# Shaping a nanobody against a RelE/StbE family toxin

A loop phenylalanine is the landmark of this binding site, with a charged helix on one side and a short hydrophobic strand nearby. The target is a type II toxin-antitoxin mRNA interferase toxin of the RelE/StbE family from Roseateles, possibly one domain of it. All structures and binding changes here are computational predictions rather than observations.

Target sequence: MAIRWTRGALRNLQDLLAYIAADNPGRAVTFARELKDKIECLDEFPGLGHAGRMPGTRELVLHANYRVIYRTHAGTVQVLRIQHNAMRPR

Starting nanobody: QVQLQESGGGLVQAGGSLRLSCAASGHTSGIQVVGWFRQAPGKEREFVGAIIWYDGRASYADSVKDRFTISRDNAKNTVYLEMNNLKPEDTAVYYCAATAILEGYRTRRIRTLYWGQGTQVTVSS

Predicted complex (target, then binder):
């Protein structure tokens, strides 16, 4: 399946990485790569996550405090949000 | 390169159990996910379940949830599919698949999907 990032998910990623980069720019770069690598596995394994809180969504734990919310729509994986427990999605 | 070899297939009576193995070799440090798919004659290949390499979490298709278990043996680079309470509709060729990220030319990271050869599971009444 193809993966499509919504504008909201891209903003979530940018905000998350800006938060980390304020204190540790090097960690922000390596962490962004780790998150993208894990999310991109959904192209071949869209069933990898678990049922999400919202009907029709799934969630995949990316790191102890981070998860991605996504859904399968029209033969694509749509990445809807990336959440940290201490941050709210916009 | 990553190579995957399935084993453990065979003939089993309904209600029985079987354990499949998927042994990974080659550049296994780049593996991200290992999963199982199956294909019955005349049907499309379907997802059975997968295990996340870095944290050991497994997910399952609804049709096999509570009957099948996926586990990993880190020392042997092997993933297992334990199938319990088998039904005739579980009859299929079972394939192991893995996504891996390996460094390529000029340190470019390349994500590739690898497949095993498949192993036959036949469940009889």
């Amino acid at each position: 399946m193809a993966i499509r990032w919504t504008r909201g998910a891209l903003r979530n990623l940018q905000d998350l990485l800006a938060y980390i980069a304020a204190d540790n720019p090097g960690r922000a770069v390596t962490f962004a790569r780790e998150l993208k690598d894990k999310i991109e596995c959904l192209d071949e394994f869209p069933g990898l996550g678990h049922a999400g809180r919202m009907p029709g969504t799934r969630e995949l734990v990316l790191h102890a405090n981070y998860r991605v919310i996504y859904r399968t729509h029209a033969g694509t994986v749509q990445v809807l949000r990336i959440q940290h427990n201490a941050m709210r999605p916009r | 390169q990553v190579q995957l070899q399935e084993s453990g297939g065979g003939l089993v009576q309904a209600g029985g159990s079987l354990r499949l193995s998927c042994a990974a070799s080659g550049h296994t440090s780049g593996i991200q996910v290992v999963g199982w798919f199956r294909q019955a004659p005349g049907k499309e290949r379907e997802f059975v379940g997968a295990i996340i390499w870095y944290d050991g979490r497994a997910s399952y298709a609804d049709s096999v949830k509570d009957r099948f278990t996926i586990s990993r043996d880190n020392a042997k680079n092997t993933v297992y599919l334990e199938m319990n309470n088998l039904k005739p509709e579980d009859t299929a060729v079972y394939y192991c698949a893995a996504t891996a990220i390996l460094e390529g030319y000029r340190t470019r990271r390349i994500r590739t999907l690898y497949w095993g050869q498949g192993t036959q599971v036949t469940v009889s009444s």

Numbering runs sequentially along each chain, without an antibody scheme. Mutations are always in the nanobody. Each mutant is made from and compared with the working design, the best so far, and a mutation is carried forward only where stated.

## V33I

Q: What happens when Val33 in CDR1 becomes isoleucine?

A: The modelled interaction gets weaker. Both side chains rest against the target's Cys41, Phe45 and Leu48, but the nanobody's Ala50 loses its contact with Phe45. The extra carbon finds no new partner and may disturb the packing around that ring.

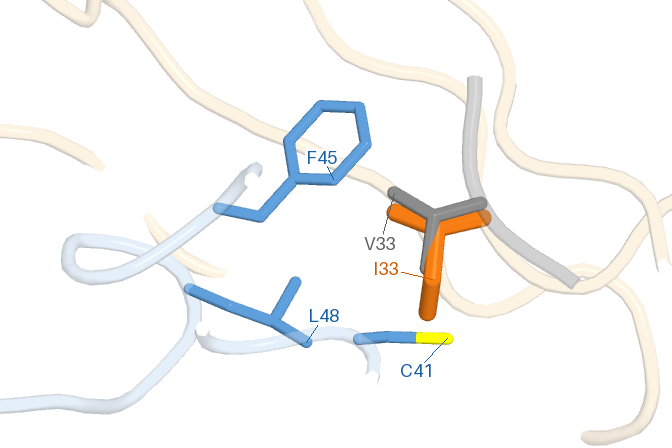
V33I beside target Cys41, Phe45 and Leu48, with the old side chain gray, the new one orange and target residues blue. Each close-up shows one of several predicted models, with close polar atoms joined by dashes; only those that persist from model to model count as bonds in the text.

## R109A

Q: How does alanine fare in place of Arg109 in CDR3?

A: The mutant is far less likely to bind, by the model. Arg109 forms a salt bridge with the target's Asp37 and lies against its Arg33, despite their like charges. Alanine only grazes Arg33. Losing the bridge and the packing apparently costs more than removing any repulsion saves.

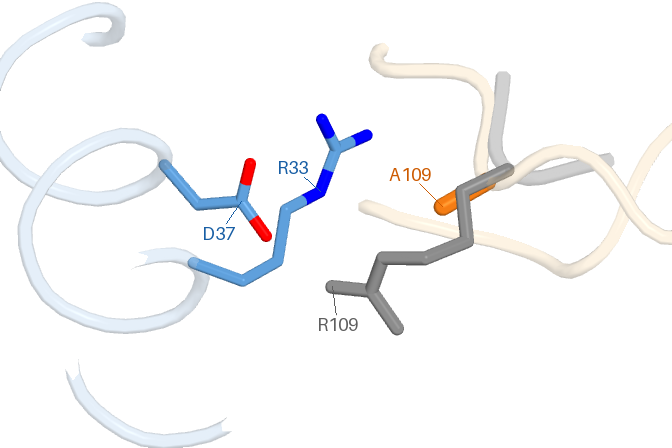
R109A with target Arg33 and Asp37.

## A97Y

Q: What does tyrosine do at Ala97, where CDR3 begins?

A: It makes the modelled interaction much weaker. Alanine just brushes the target's Phe45, while the tyrosine mutant has no reliable docking arrangement. There is probably too little room for a second ring here.

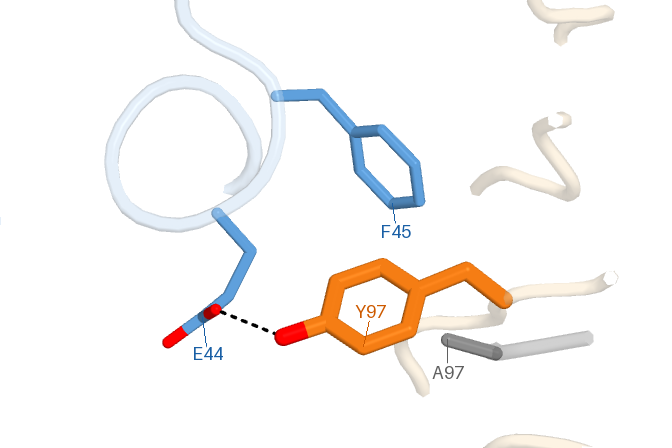
A97Y with target Glu44 and Phe45.

## R109D

Q: What if CDR3's Arg109 becomes a negatively charged aspartate?

A: Binding becomes far less likely, by the model, and the complex cannot be placed with confidence. Aspartate might seem a match for the target's Arg33, but it cannot keep the salt bridge to the target's Asp37 and may repel that residue.

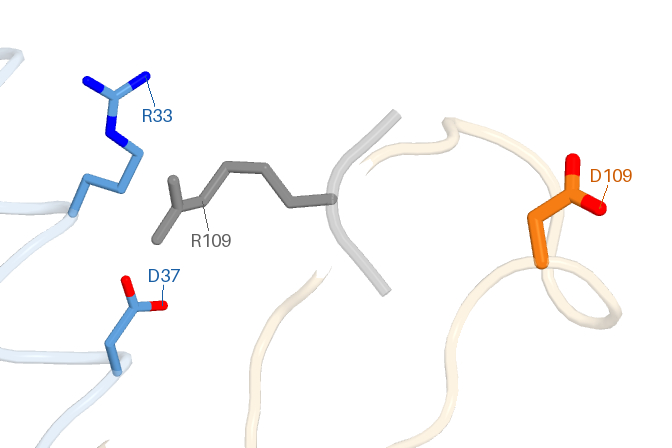
R109D laid onto the earlier design's pose, with target Arg33 and Asp37.

## G35E

Q: How does the design respond to glutamate at Gly35 in CDR1?

A: The modelled interaction weakens sharply. Glycine sits at the very edge of contact with the target's Phe45, and with glutamate the pose becomes uncertain. A side chain here plausibly crowds the ring, and burying a charge would add to the cost.

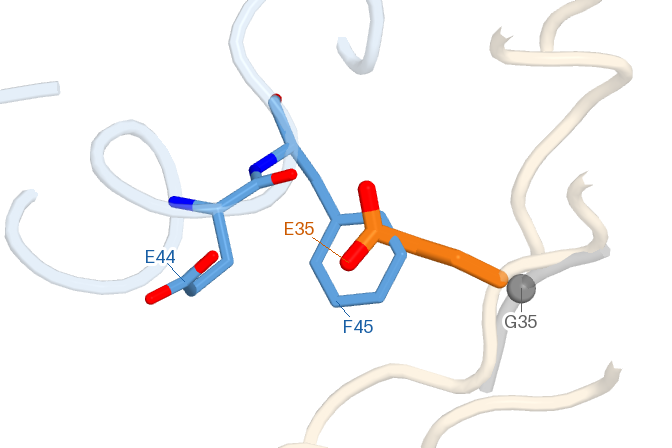
G35E laid onto the earlier design's pose, with target Glu44 and Phe45.

## S59L

Q: What follows from exchanging Ser59 in CDR2 for leucine?

A: By the model, this mutant is much less likely to bind. Serine hydrogen-bonds to the backbone of the target's Leu48 and Gly49 and also touches Leu48. Leucine keeps the touch but has no hydroxyl for those bonds. The nanobody's Arg57 gains a hydrogen bond to the backbone of target Val61, which evidently does not compensate.

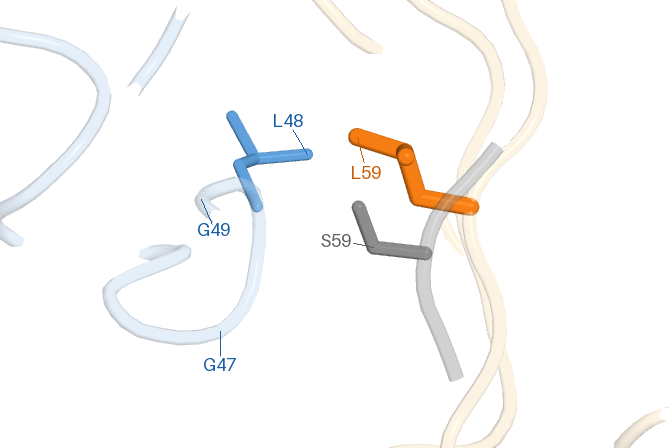
S59L with target Gly47, Leu48 and Gly49.

## T99S

Q: What is the effect of serine at Thr99 in CDR3?

A: The modelled interaction stays about the same, and the working design keeps threonine. Thr99 lies against the target's Glu44 and Phe45, whereas serine only skims Cys41 and Phe45. The nanobody's Arg111 also stops packing against target Glu40. These lost contacts seem to contribute little.

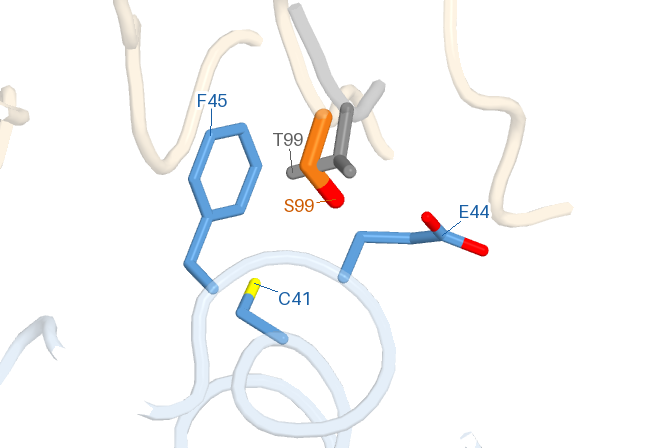
T99S with target Cys41, Glu44 and Phe45.

## A97G

Q: And if Ala97 in CDR3 becomes glycine?

A: The mutant is less likely to bind, by the model. Either residue makes only marginal contact with the target's Phe45, so the contacts do not explain the drop. Alanine's methyl may fill a small space or steady the base of the loop.

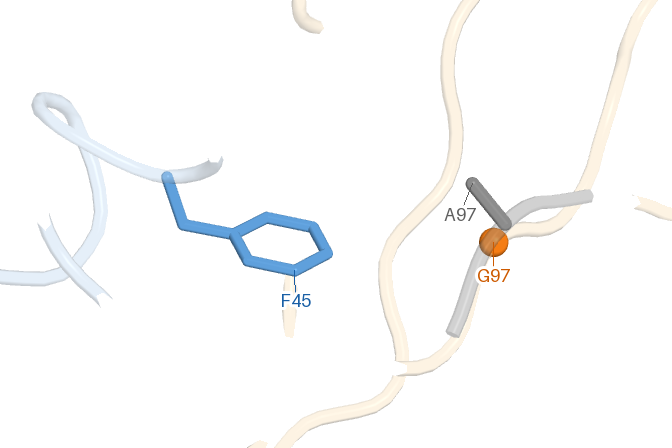
A97G with target Phe45.

## A50S

Q: What does adding a hydroxyl to Ala50 in CDR2 do?

A: With serine, the modelled interaction gets much weaker. Alanine sits against the target's Phe45, while serine barely reaches Phe45 and Leu48. A polar group probably suits this hydrophobic spot poorly, since it must shed water to enter.

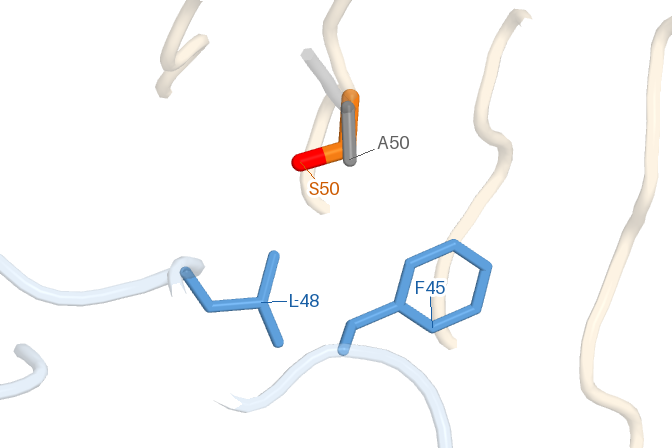
A50S with target Phe45 and Leu48.

## R57T

Q: How does threonine compare with Arg57 in CDR2?

A: The mutant is about as likely to bind, by the model, and the mutation is not adopted. Arginine leans on the target's Val61, while threonine has no lasting contact with the target. That arginine contact therefore looks dispensable.

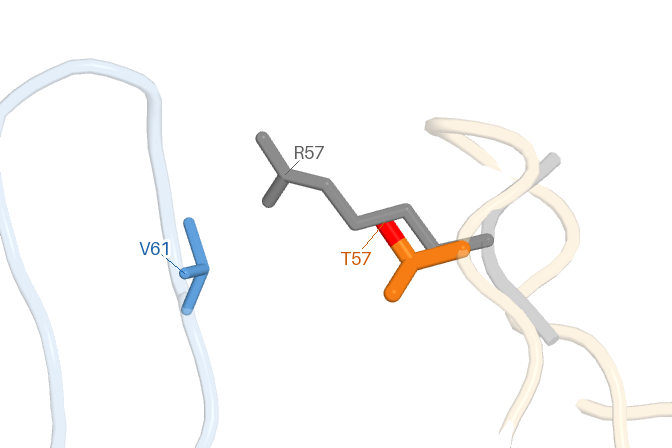
R57T with target Val61.

## G35W

Q: What happens with tryptophan at CDR1's Gly35?

A: The modelled interaction is far weaker, and no dependable pose emerges. Glycine's faint contact with the target's Phe45 could suggest a gap to fill, but the bulky indole more likely takes up space that the target needs.

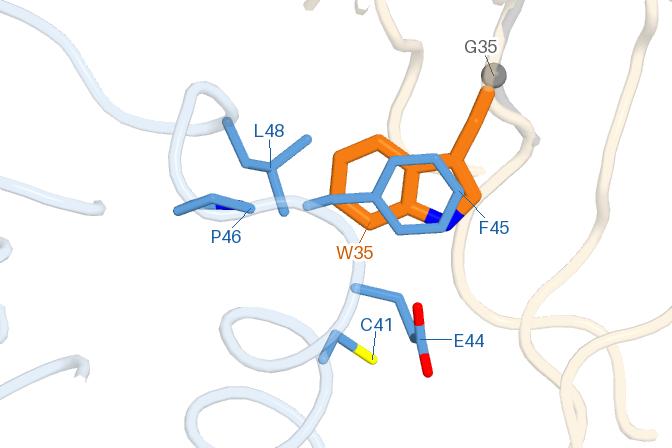
G35W laid onto the earlier design's pose, with target Cys41, Glu44, Phe45, Pro46 and Leu48.

## G35M

Q: What about a flexible methionine at Gly35?

A: This mutant is much less likely to bind, by the model. Its placement is again uncertain. Methionine is uncharged and can bend, so the result suggests that size itself is the difficulty next to the target's Phe45.

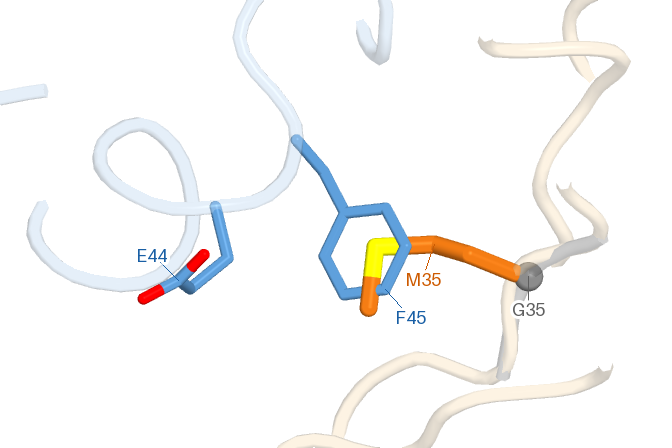
G35M laid onto the earlier design's pose, with target Glu44 and Phe45.

## T99W

Q: How does tryptophan fare at Thr99 in CDR3?

A: It greatly weakens the modelled interaction. Threonine fits against the target's Glu44 and Phe45, but the tryptophan mutant cannot be docked confidently. Since the smaller serine is tolerated, overcrowding is the likely cause.

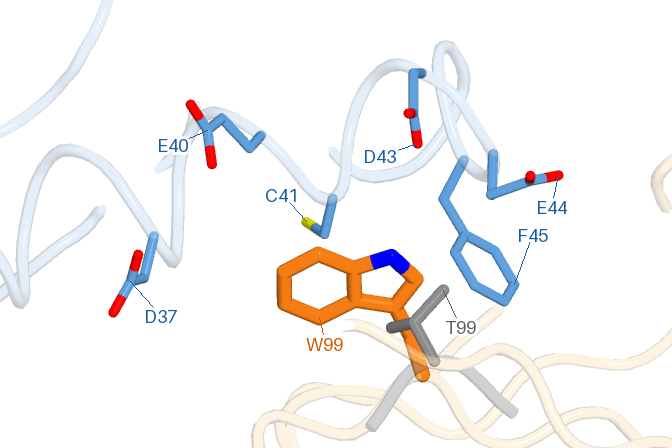
T99W with target Asp37, Glu40, Cys41, Asp43, Glu44 and Phe45.

## G35L

Q: What does leucine do at Gly35 in CDR1?

A: The chance of binding falls steeply, by the model, with no trustworthy pose. Leucine would ordinarily pack well on a ring like the target's Phe45. Yet all four replacements here fare badly whatever their chemistry, which points to a lack of space.

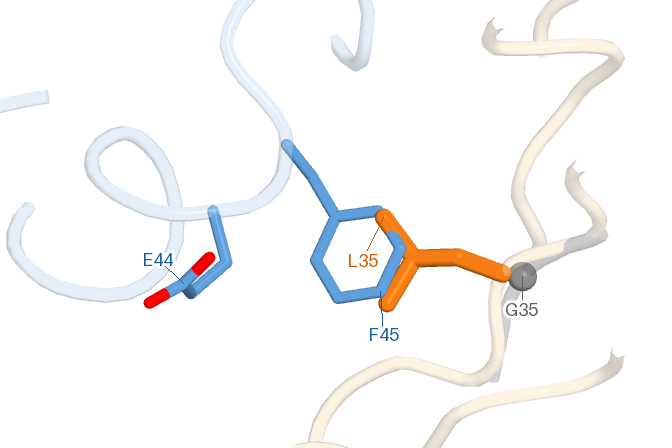
G35L laid onto the earlier design's pose, with target Glu44 and Phe45.

## R109Q

Q: What changes when CDR3's Arg109 becomes a neutral, polar glutamine?

A: The modelled interaction gets weaker. The salt bridge to target Asp37 and the contact with target Arg33 are gone, and glutamine only brushes the target's Glu40. The nanobody also docks differently, so the milder loss than with alanine need not mean that glutamine stands in for arginine.

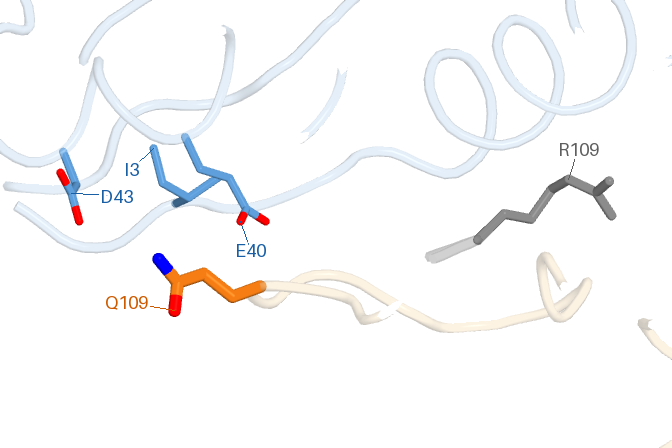
R109Q with the old binder laid onto the new pose, showing target Ile3, Glu40 and Asp43.

## R109I

Q: And with a hydrophobic isoleucine at Arg109?

A: By the model, binding is far less likely, and the pose is unresolved. Isoleucine offers packing surface but no charge for the target's Asp37. Every replacement tried here removes the positive charge and ranks lower, suggesting that the salt bridge helps hold CDR3 on the helix.

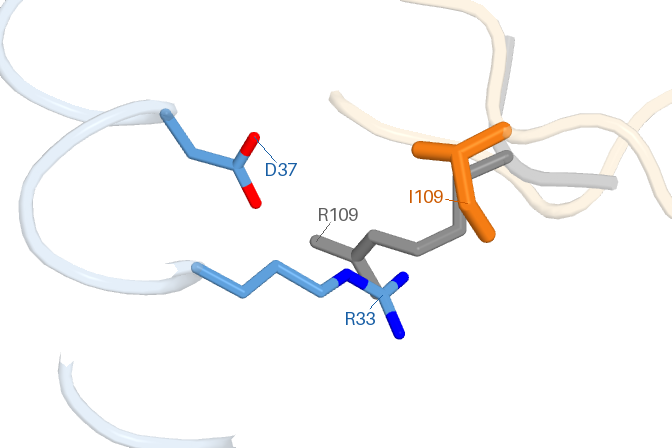
R109I with target Arg33 and Asp37.

## I52T

Q: What comes of replacing Ile52 in CDR2 with threonine?

A: The modelled interaction gets stronger, and this mutant becomes the working design. Both residues pack against the target's Leu48, so that contact does not account for the gain. Threonine keeps the branched shape in a smaller, more polar form, which may let CDR2 settle more comfortably.

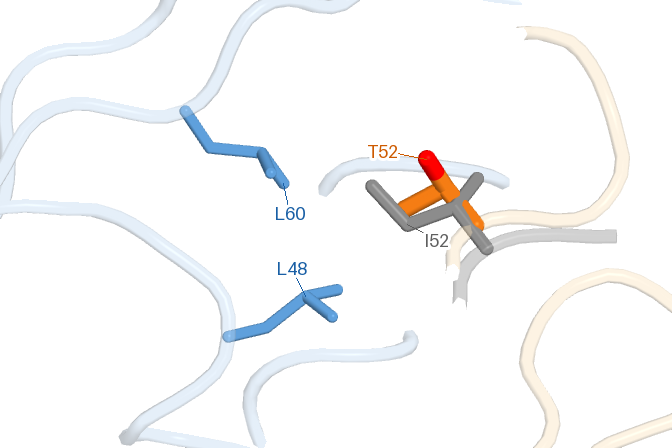
I52T with target Leu48 and Leu60.

## Y54W

Q: With Thr52 in place, what does tryptophan do at Tyr54 in CDR2?

A: The mutant is more likely to bind, by the model, and Y54W is carried forward. In the working design, Tyr54 rests on the target's Lys38 and Leu62 and hydrogen-bonds to the backbone of its Val61. Tryptophan keeps all of this and also reaches target Leu60. Its broader ring probably covers more of the hydrophobic strand.

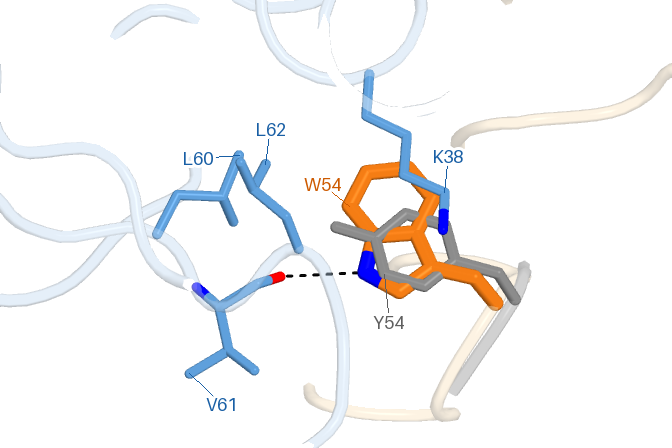
Y54W with target Lys38, Leu60, Val61 and Leu62.

## The final design

The best design carries I52T and Y54W. Its modelled interaction is much stronger than that of the starting nanobody, and its interface is predicted with confidence.

Final sequence: QVQLQESGGGLVQAGGSLRLSCAASGHTSGIQVVGWFRQAPGKEREFVGAITWWDGRASYADSVKDRFTISRDNAKNTVYLEMNNLKPEDTAVYYCAATAILEGYRTRRIRTLYWGQGTQVTVSS

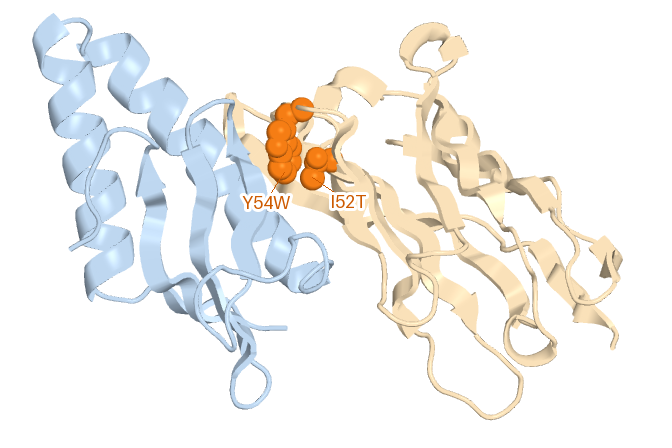
The final complex, with the target pale blue, the nanobody pale orange and the side chains that differ from the start as orange spheres.

## What this target wants

The predictions favor a close, mostly nonpolar fit around the target's Phe45, lined by the nanobody's Val33, Phe37, Phe47, Ala50, Thr99 and Leu113. They favor glycine at nanobody position 35, alanine at 50 and 97, valine over isoleucine at 33, and threonine or serine at 99.

Along the target's helix, they favor the nanobody's Arg109 opposite Asp37. Its Arg111 also pairs with target Asp43, though that residue is untested. At the target's Leu48 and Gly49, they favor the backbone hydrogen bonds of the nanobody's Ser59, with threonine nearby at 52. The target's strand from Leu60 to Leu62 suits a broad aromatic side chain, tryptophan at nanobody position 54, while position 57 appears less demanding.

The predictions argue against adding bulk or a poorly matched polar group beside target Phe45, removing the positive charge facing target Asp37, and trading the hydroxyl of the nanobody's Ser59 for a hydrophobic side chain.